# Substitutions in a minibinder against dethiobiotin synthetase BioD

The target was ATP-dependent dethiobiotin synthetase BioD from Gammaproteobacteria.

Target sequence: MVYFIAGTDTDSGKTLVASSLLHLASKQGTTLGVKPIASGCEQTPAGLRNSDALALMAESNLNLNYDRVNPFAFAPAIAPHIAAKQVGISLNADLVSAHLKTLPLNEVDFALVKAPVAGDCR

Starting binder, the first template: RRFYLEIFNEKDGDIDYVVLRLKDENGNILDQEGIPNAILEDYDPETGYVYIYFKKTKKIERFKIIQQ

Here is the predicted structure of the unmutated complex.
């Protein structure tokens, strides 16, 4: 079962809802939460990191590498498609969908994809 | 297996909660959790649109929950 939560990245309530849903579902079966696109990521020794992606990983009981959870991570706190262009990436729905198809989203009991609204992807 | 999500308002004393409830395909409640100090302003399960007011930030957040 795959849930898709869409909205702007600036609001903390969506992360709380997403994390709560993963927490509830983790008591019932296998879970995977992903955030494929994130801007305003923090630079760390391990690379760019997004706090929402880390929160989803913490509530997921299927362990994936960060880069599988958040493949399109960008440092500037701006619209993701603009940030992607600054590093030579044309961010679009096909690119994101292709990544999601590599993930075991249909194999877990509960999958959650947190993404910006469709207009932010272009 | 298939999960169903139910979202509704509840009040415990003076605290408003938005309750997130997971149910199985037979309608049995599997588990639930309350988000404190929040009010569900609207939820349309057919469109998936959800509007939640968060008292801490004093913002209504709009998002869409889509089941596939």
């Amino acid at each position: 079962m795959v849930y898709f939560i869409a909205g702007t990245d600036t609001d903390s309530g969506k992360t709380l809802v997403a994390s709560s849903l993963l927490h509830l579902a983790s008591k019932q079966g296998t879970t995977l939460g992903v955030k494929p696109i994130a801007s305003g990521c923090e630079q760390t020794p391990a690379g760019l990191r997004n706090s929402d992606a880390l929160a989803l990983m913490a509530e997921s009981n299927l362990n994936l590498n960060y880069d599988r959870v958040n493949p399109f991570a960008f440092a500037p706190a701006i619209a993701p498609h603009i940030a992607a262009k600054q590093v030579g990436i044309s961010l679009n729905a096909d690119l994101v969908s292709a990544h999601l198809k590599t993930l075991p989203l249909n194999e877990v009991d509960f999958a959650l994809v947190k993404a910006p609204v469709a207009g932010d992807c272009r | 297996r298939r999960f169903y999500l139910e979202i509704f308002n509840e009040k415990d004393g003076d605290i408003d909660y938005v309750v997130l409830r997971l149910k199985d395909e037979n309608g049995n409640i599997l588990d639930q959790e309350g988000i404190p100090n929040a009010i569900l302003e609207d939820y349309d399960p057919e469109t998936g649109y959800v509007y939640i007011y968060f008292k801490k930030t004093k913002k209504i957040e709009r998002f869409k929950i889509i089941q596939q």

Every structure and effect reported here was computed by a predictive model rather than measured.

## I52L/I66F

It seemed that I52L/I66F left predicted affinity about where it was. Binder position 52, in strand 5, only grazed target V17 with either side chain. In strand 6, F66 kept the backbone hydrogen bond and packing that I66 had made with target F4, suggesting room there for a larger hydrophobic group. The template was unchanged.

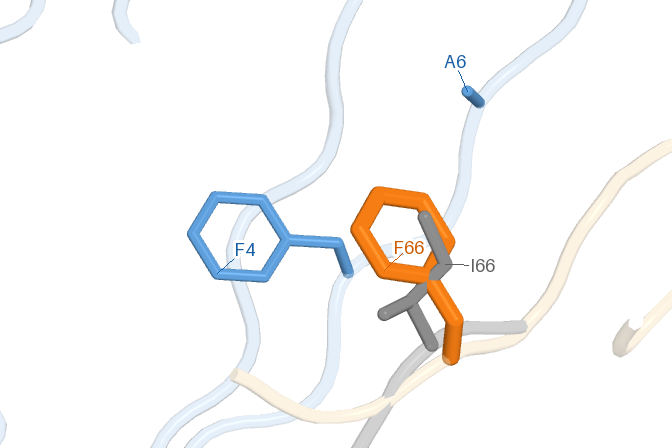
I66F near target F4 and A6, with the old side chain gray, the new one orange and target residues blue. These views use one predicted model apiece and draw its polar contacts as dashes; a bond that most other predictions lack is treated as absent in the text.

## R2K/F3L

The modelled interaction between the target and the R2K/F3L variant suffered. In the binder's N-terminal loop, R2 had rested against target M1, whereas K2 found no stable partner. Binder F3 had touched target Q28, D109 and F110 and hydrogen-bonded through its backbone to target Y3. L3 kept only Q28, and the pose changed. Either substitution could have loosened this loop, and neither was kept.

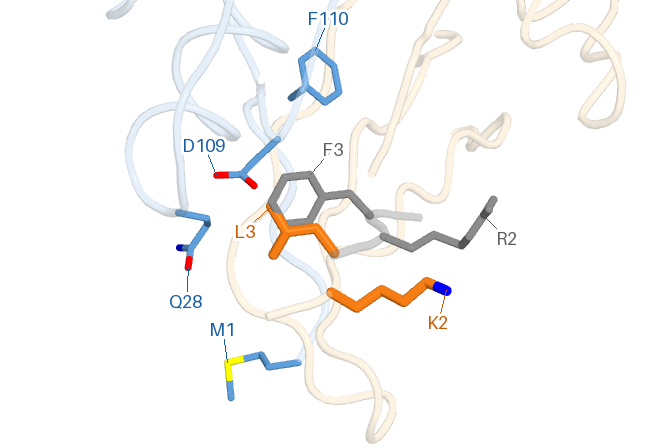
F3L and R2K with target M1, Q28, D109 and F110.

## F63I/Q68M

Against the target, F63I/Q68M was predicted to perform far worse than the template. In binder strand 6, F63 had covered target K14 and V17, but the smaller I63 reached only V17. At the C-terminus, M68 touched target V2 without the backbone hydrogen bond Q68 had made. Binder E61 also lost contacts with target D11 and G13, so both ends of the strand appeared less secure. The pair was discarded.

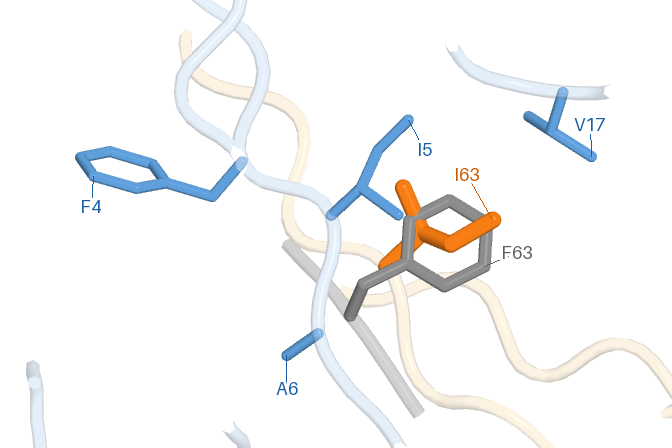
F63I with target F4, I5, A6 and V17, the old binder laid onto the new pose.

## E61H/I66F

With E61H/I66F, the binder was expected to grip far more loosely than the template, and no reliable pose emerged. Binder E61, in strand 6, had formed a salt bridge with target K14 and hydrogen bonds to the backbone of G13 and K14, despite the nearby negative charge of D11. Histidine lacks the carboxylate suited to those backbone NH groups. Since I66F had been tolerated earlier, E61H was the likelier cause. The template stayed.

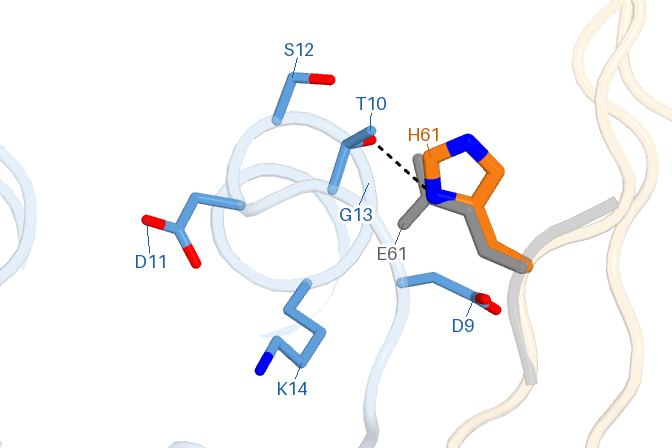
E61H beside target D9, T10, D11, S12, G13 and K14.

## F54S/I66S

F54S/I66S appeared to leave predicted affinity far lower, with no dependable placement on the target. Binder F54, in strand 5, had lain against target G13, while I66 had packed against target F4. Small, polar serines would cover neither surface well and might also weaken the binder's sheet, though their separate effects were unknown. Both were dropped.

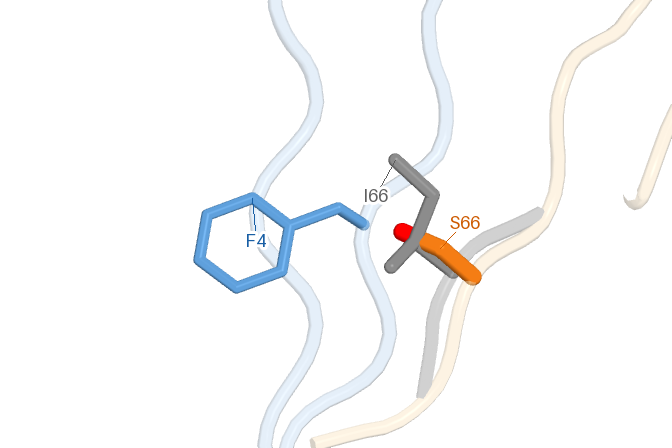
I66S beside target F4.

## E33N/I65R

The computed interaction suffered heavily with E33N/I65R, and the model could not settle on a pose. Binder E33, in strand 3, had leaned on target L24, and I65, in strand 6, on target Y3. Asparagine shortened the first side chain, while arginine brought charge to a hydrophobic contact. Burying that charge was a plausible cost, but it was not tested alone. Neither substitution was retained.

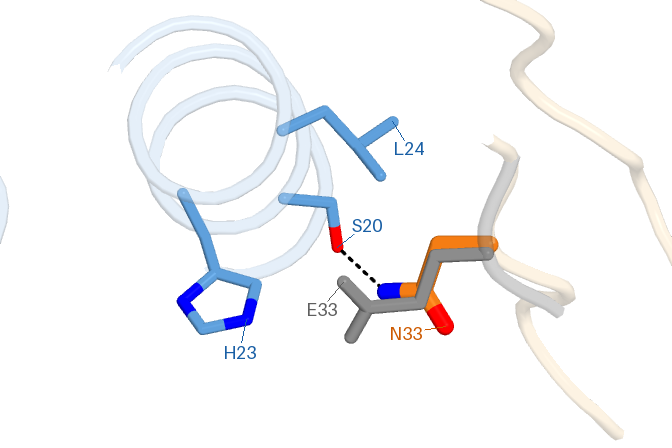
E33N with target S20, H23 and L24.

## R1M/L5Y

R1M/L5Y performed worse than the template in the prediction. Binder R1 had hydrogen-bonded to the backbone of target Q28, an interaction the methionine did not replace. In strand 1, binder L5 had touched target Y3 and L21. The tyrosine instead contacted L21, L24 and F110 and hydrogen-bonded to the L21 backbone. These contacts came in a different pose, perhaps forced by the ring's bulk. The template stood.

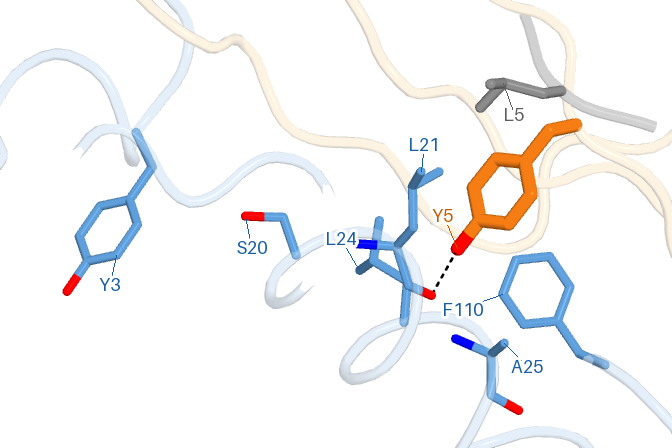
L5Y among target Y3, S20, L21, L24, A25 and F110.

## L20R/E61R

Once L20R/E61R was made, the expected grip was far looser, and no trustworthy pose remained. Binder L20, in strand 2, had sat against target V17 and L21, a nonpolar patch poorly suited to arginine. E61R reversed the charge facing target K14 and, like E61H, removed the carboxylate. Either substitution might have sufficed, and both were rejected.

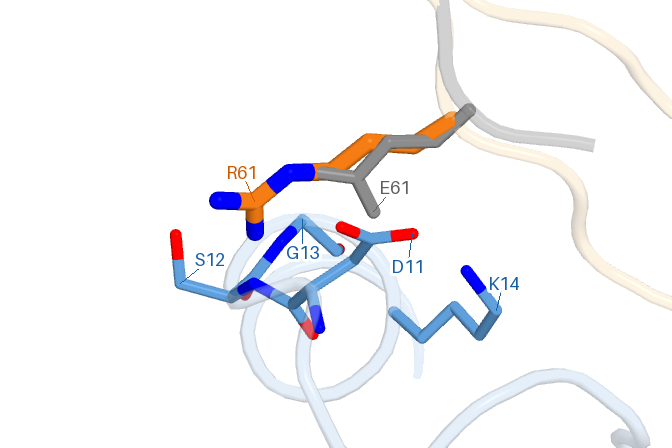
E61R with target D11, S12, G13 and K14, the variant laid onto the earlier design's pose.

## F3Y/I65T

F3Y/I65T seemed to leave modelled affinity far lower, and the binder's position became uncertain. Tyrosine added a hydroxyl to the binder loop ring that had nestled among target Q28, D109 and F110. Threonine kept the branching of binder I65 but offered less nonpolar surface to target Y3. Added polarity at either site may have been costly. The template was kept.

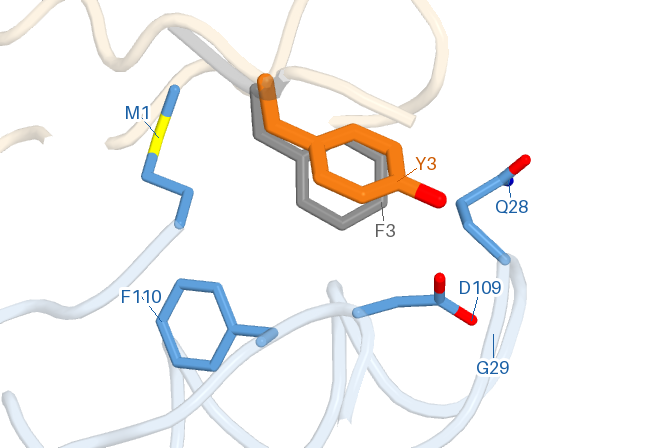
F3Y with target M1, Q28, G29, D109 and F110.

## E6N/Q68L

The predicted interaction was essentially unaffected by E6N/Q68L. Binder position 6, in strand 1, had no lasting target contact before or after. At the C-terminus, L68 preserved the backbone hydrogen bond to target V2 and added packing against V2 and F4. The extra hydrophobic contact brought no clear benefit, so the template did not change.

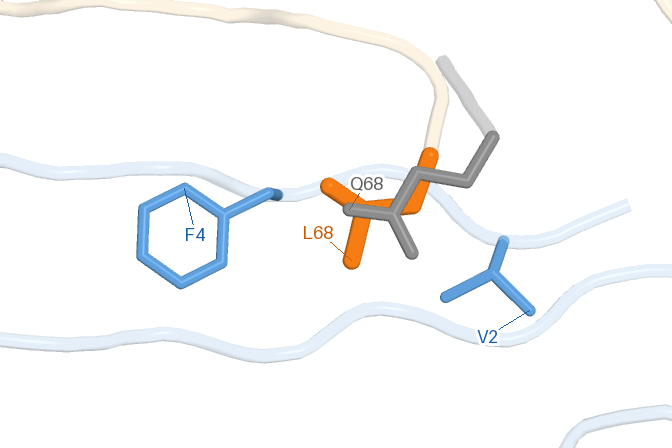
Q68L beside target V2 and F4.

## L20W/R62Y

Against the target, L20W/R62Y was computed to perform worse than the template. Binder W20 still touched target V17 and L21, as L20 had. In strand 6, R62 had only brushed target A6, G7 and K14, whereas Y62 lay against target V117. The pose changed, possibly to accommodate one of the large rings, and the pair was set aside.

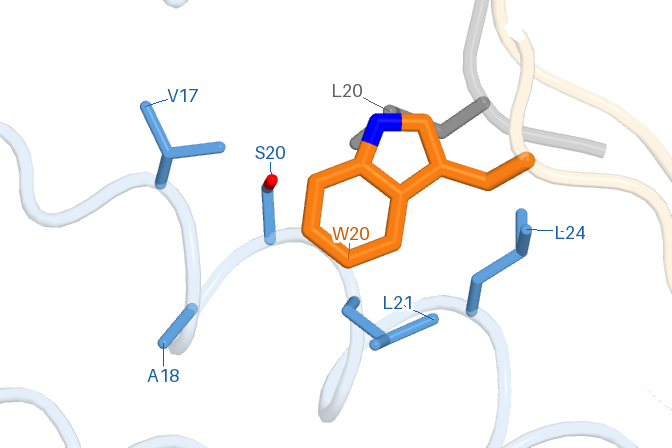
L20W with target V17, A18, S20, L21 and L24.

## F3L/E33I

With F3L/E33I, the binder was predicted to hold the target far more loosely than the template did. Binder L3 retained the backbone hydrogen bond to target Y3 and the contact with F110 but lost Q28 and D109. Binder I33 touched target S20 as well as L24. The reduced reach at position 3 was a possible cause, although the contacts did not explain so large a drop. The variant was not adopted.

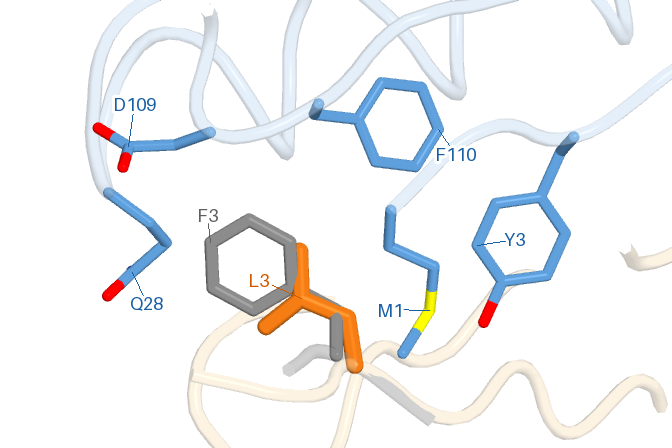
F3L with target M1, Y3, Q28, D109 and F110.

## F3L/N37D

It appeared that F3L/N37D left predicted affinity lower. Binder loop position 37 made no steady target contact as either residue. Binder L3 kept only target Q28, the pose shifted, and binder K64 lost its backbone hydrogen bond to target A6. Every F3L variant had fared worse, suggesting that leucine could not span the site as phenylalanine did. The template again stayed.

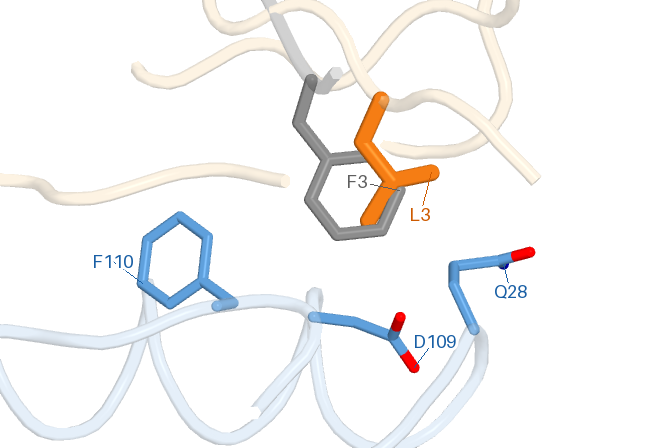
F3L with target Q28, D109 and F110.

## I35G/F63L

The modelled interaction suffered severely with I35G/F63L, which yielded no convincing pose. Binder I35, in strand 3, had packed against target L16 and V17, and glycine removed that side chain while adding backbone flexibility. F63L took away the ring over target K14 and V17. Together they probably stripped too much cover from this helix, and neither was carried forward.

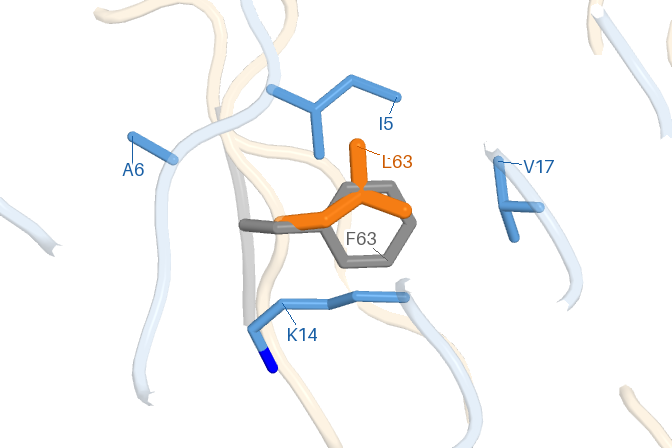
F63L with target I5, A6, K14 and V17, the variant laid onto the earlier design's pose.

## L5I/E33I

L5I/E33I was predicted to perform better than the template. Binder I5 kept target Y3 and L21 and also reached F110, while I33 replaced a charged side chain against target L24 with a nonpolar one. Binder I65 moved its contact from target Y3 to target I5, and binder L30 lost its backbone hydrogen bond to target Q28.

Isoleucine favors strands and suits these hydrophobic partners, which may explain the gain, though neither substitution was isolated. The result also pointed toward F3L as the liability in F3L/E33I. This variant became the template.

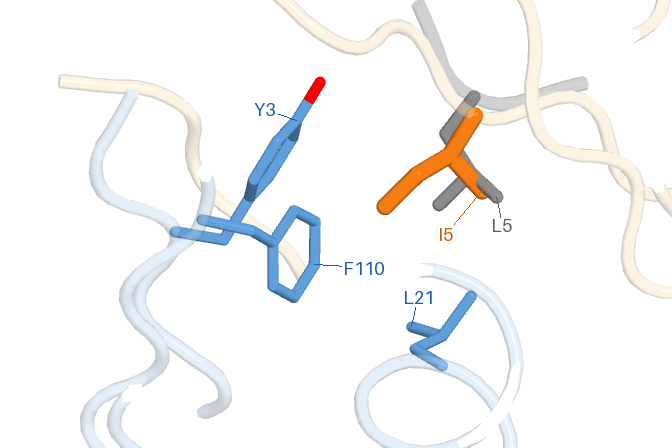
L5I with target Y3, L21 and F110.

## E6D/Q67K

Once E6D/Q67K was made, the binder was expected to grip more tightly than the new template. Binder position 6 still had no stable target contact. In strand 6, K67 packed against target M1 and Y3 as Q67 had, but without the hydrogen bond to Y3 that Q67 made in this template. The contacts did not account for the improvement. Both substitutions were carried forward as the next template.

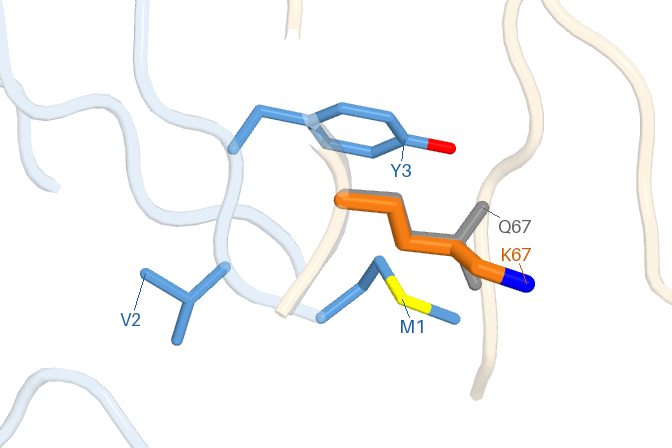
Q67K with target M1, V2 and Y3.

## Q32E/K67P

Q32E/K67P seemed to leave computed affinity roughly where it was. Binder position 32, in strand 3, only skimmed target L24 in either form. P67 kept target Y3 but lost M1, as did binder Y4. Those M1 contacts were apparently dispensable here, and the template was retained.

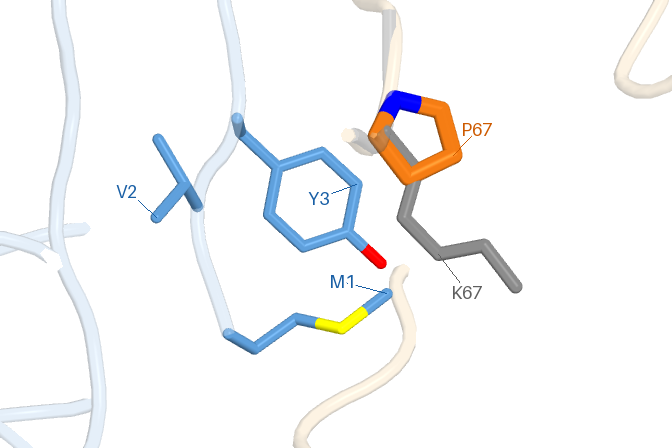
K67P with target M1, V2 and Y3.

## L22Y/K64I

The predicted interaction suffered greatly with L22Y/K64I. In binder strand 2, Y22 kept the contacts of L22 with target L24 and A25 and extended to F110, while binder F3 lost its own contact with F110. Binder I64 preserved the backbone hydrogen bond to target A6. The tyrosine may have crowded F3 aside, though a cost from K64I could not be excluded. The pair was discarded.

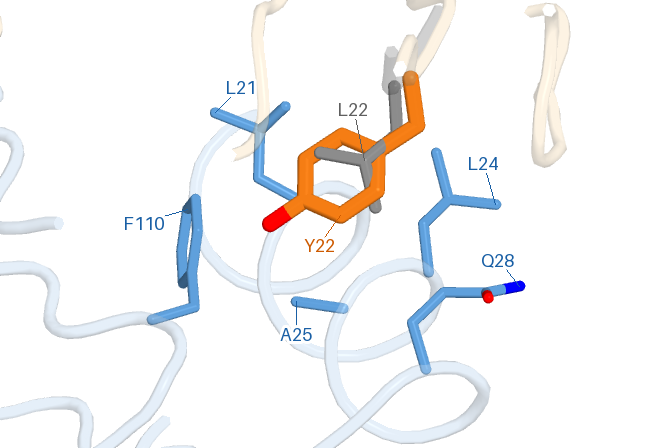
L22Y with target L21, L24, A25, Q28 and F110.

## The resulting design

The best design carried L5I/E6D/E33I/Q67K. It was predicted to bind far better than the start, with a confidently modelled interface.

Final sequence: RRFYIDIFNEKDGDIDYVVLRLKDENGNILDQIGIPNAILEDYDPETGYVYIYFKKTKKIERFKIIKQ

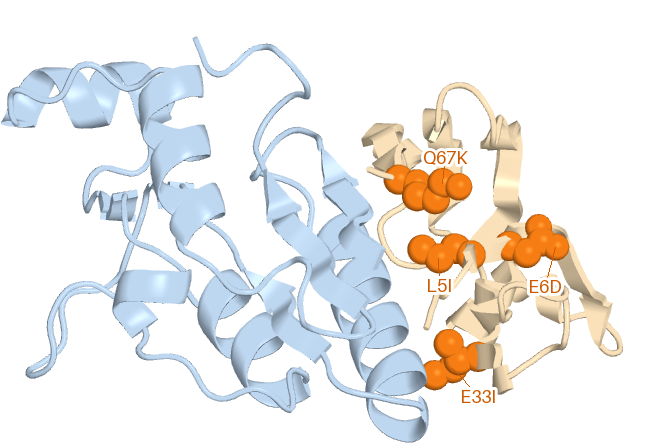
The whole final complex, with the target pale blue, the binder pale orange and side chains that differ from the start as orange spheres.

## What the target wants from a binder

The predictions favored a binder strand paired with the target's N-terminal strand, through backbone hydrogen bonds from binder positions 64, 66 and 68 to target A6, F4 and V2. They also favored hydrophobic cover for the adjacent target helix, supplied by binder I5, L20, L22, I33, I35, F54 and F63. Binder F3 held one end, beside target Q28, D109 and F110, and E61 held the other, with its carboxylate at the backbone of target G13 and K14.

Because substitutions came in pairs, individual preferences remained inferences. The predictions favored keeping phenylalanine at binder positions 3 and 63, glutamate at 61, and aliphatic side chains at 5, 20, 22, 33, 35 and 65. Binder positions 6, 32, 52 and 67 allowed some variation, and 66 accepted another hydrophobic residue. The predictions disfavored bulky rings at 5, 20 and 22, polar or charged groups in the hydrophobic contacts, and loss of the carboxylate at 61.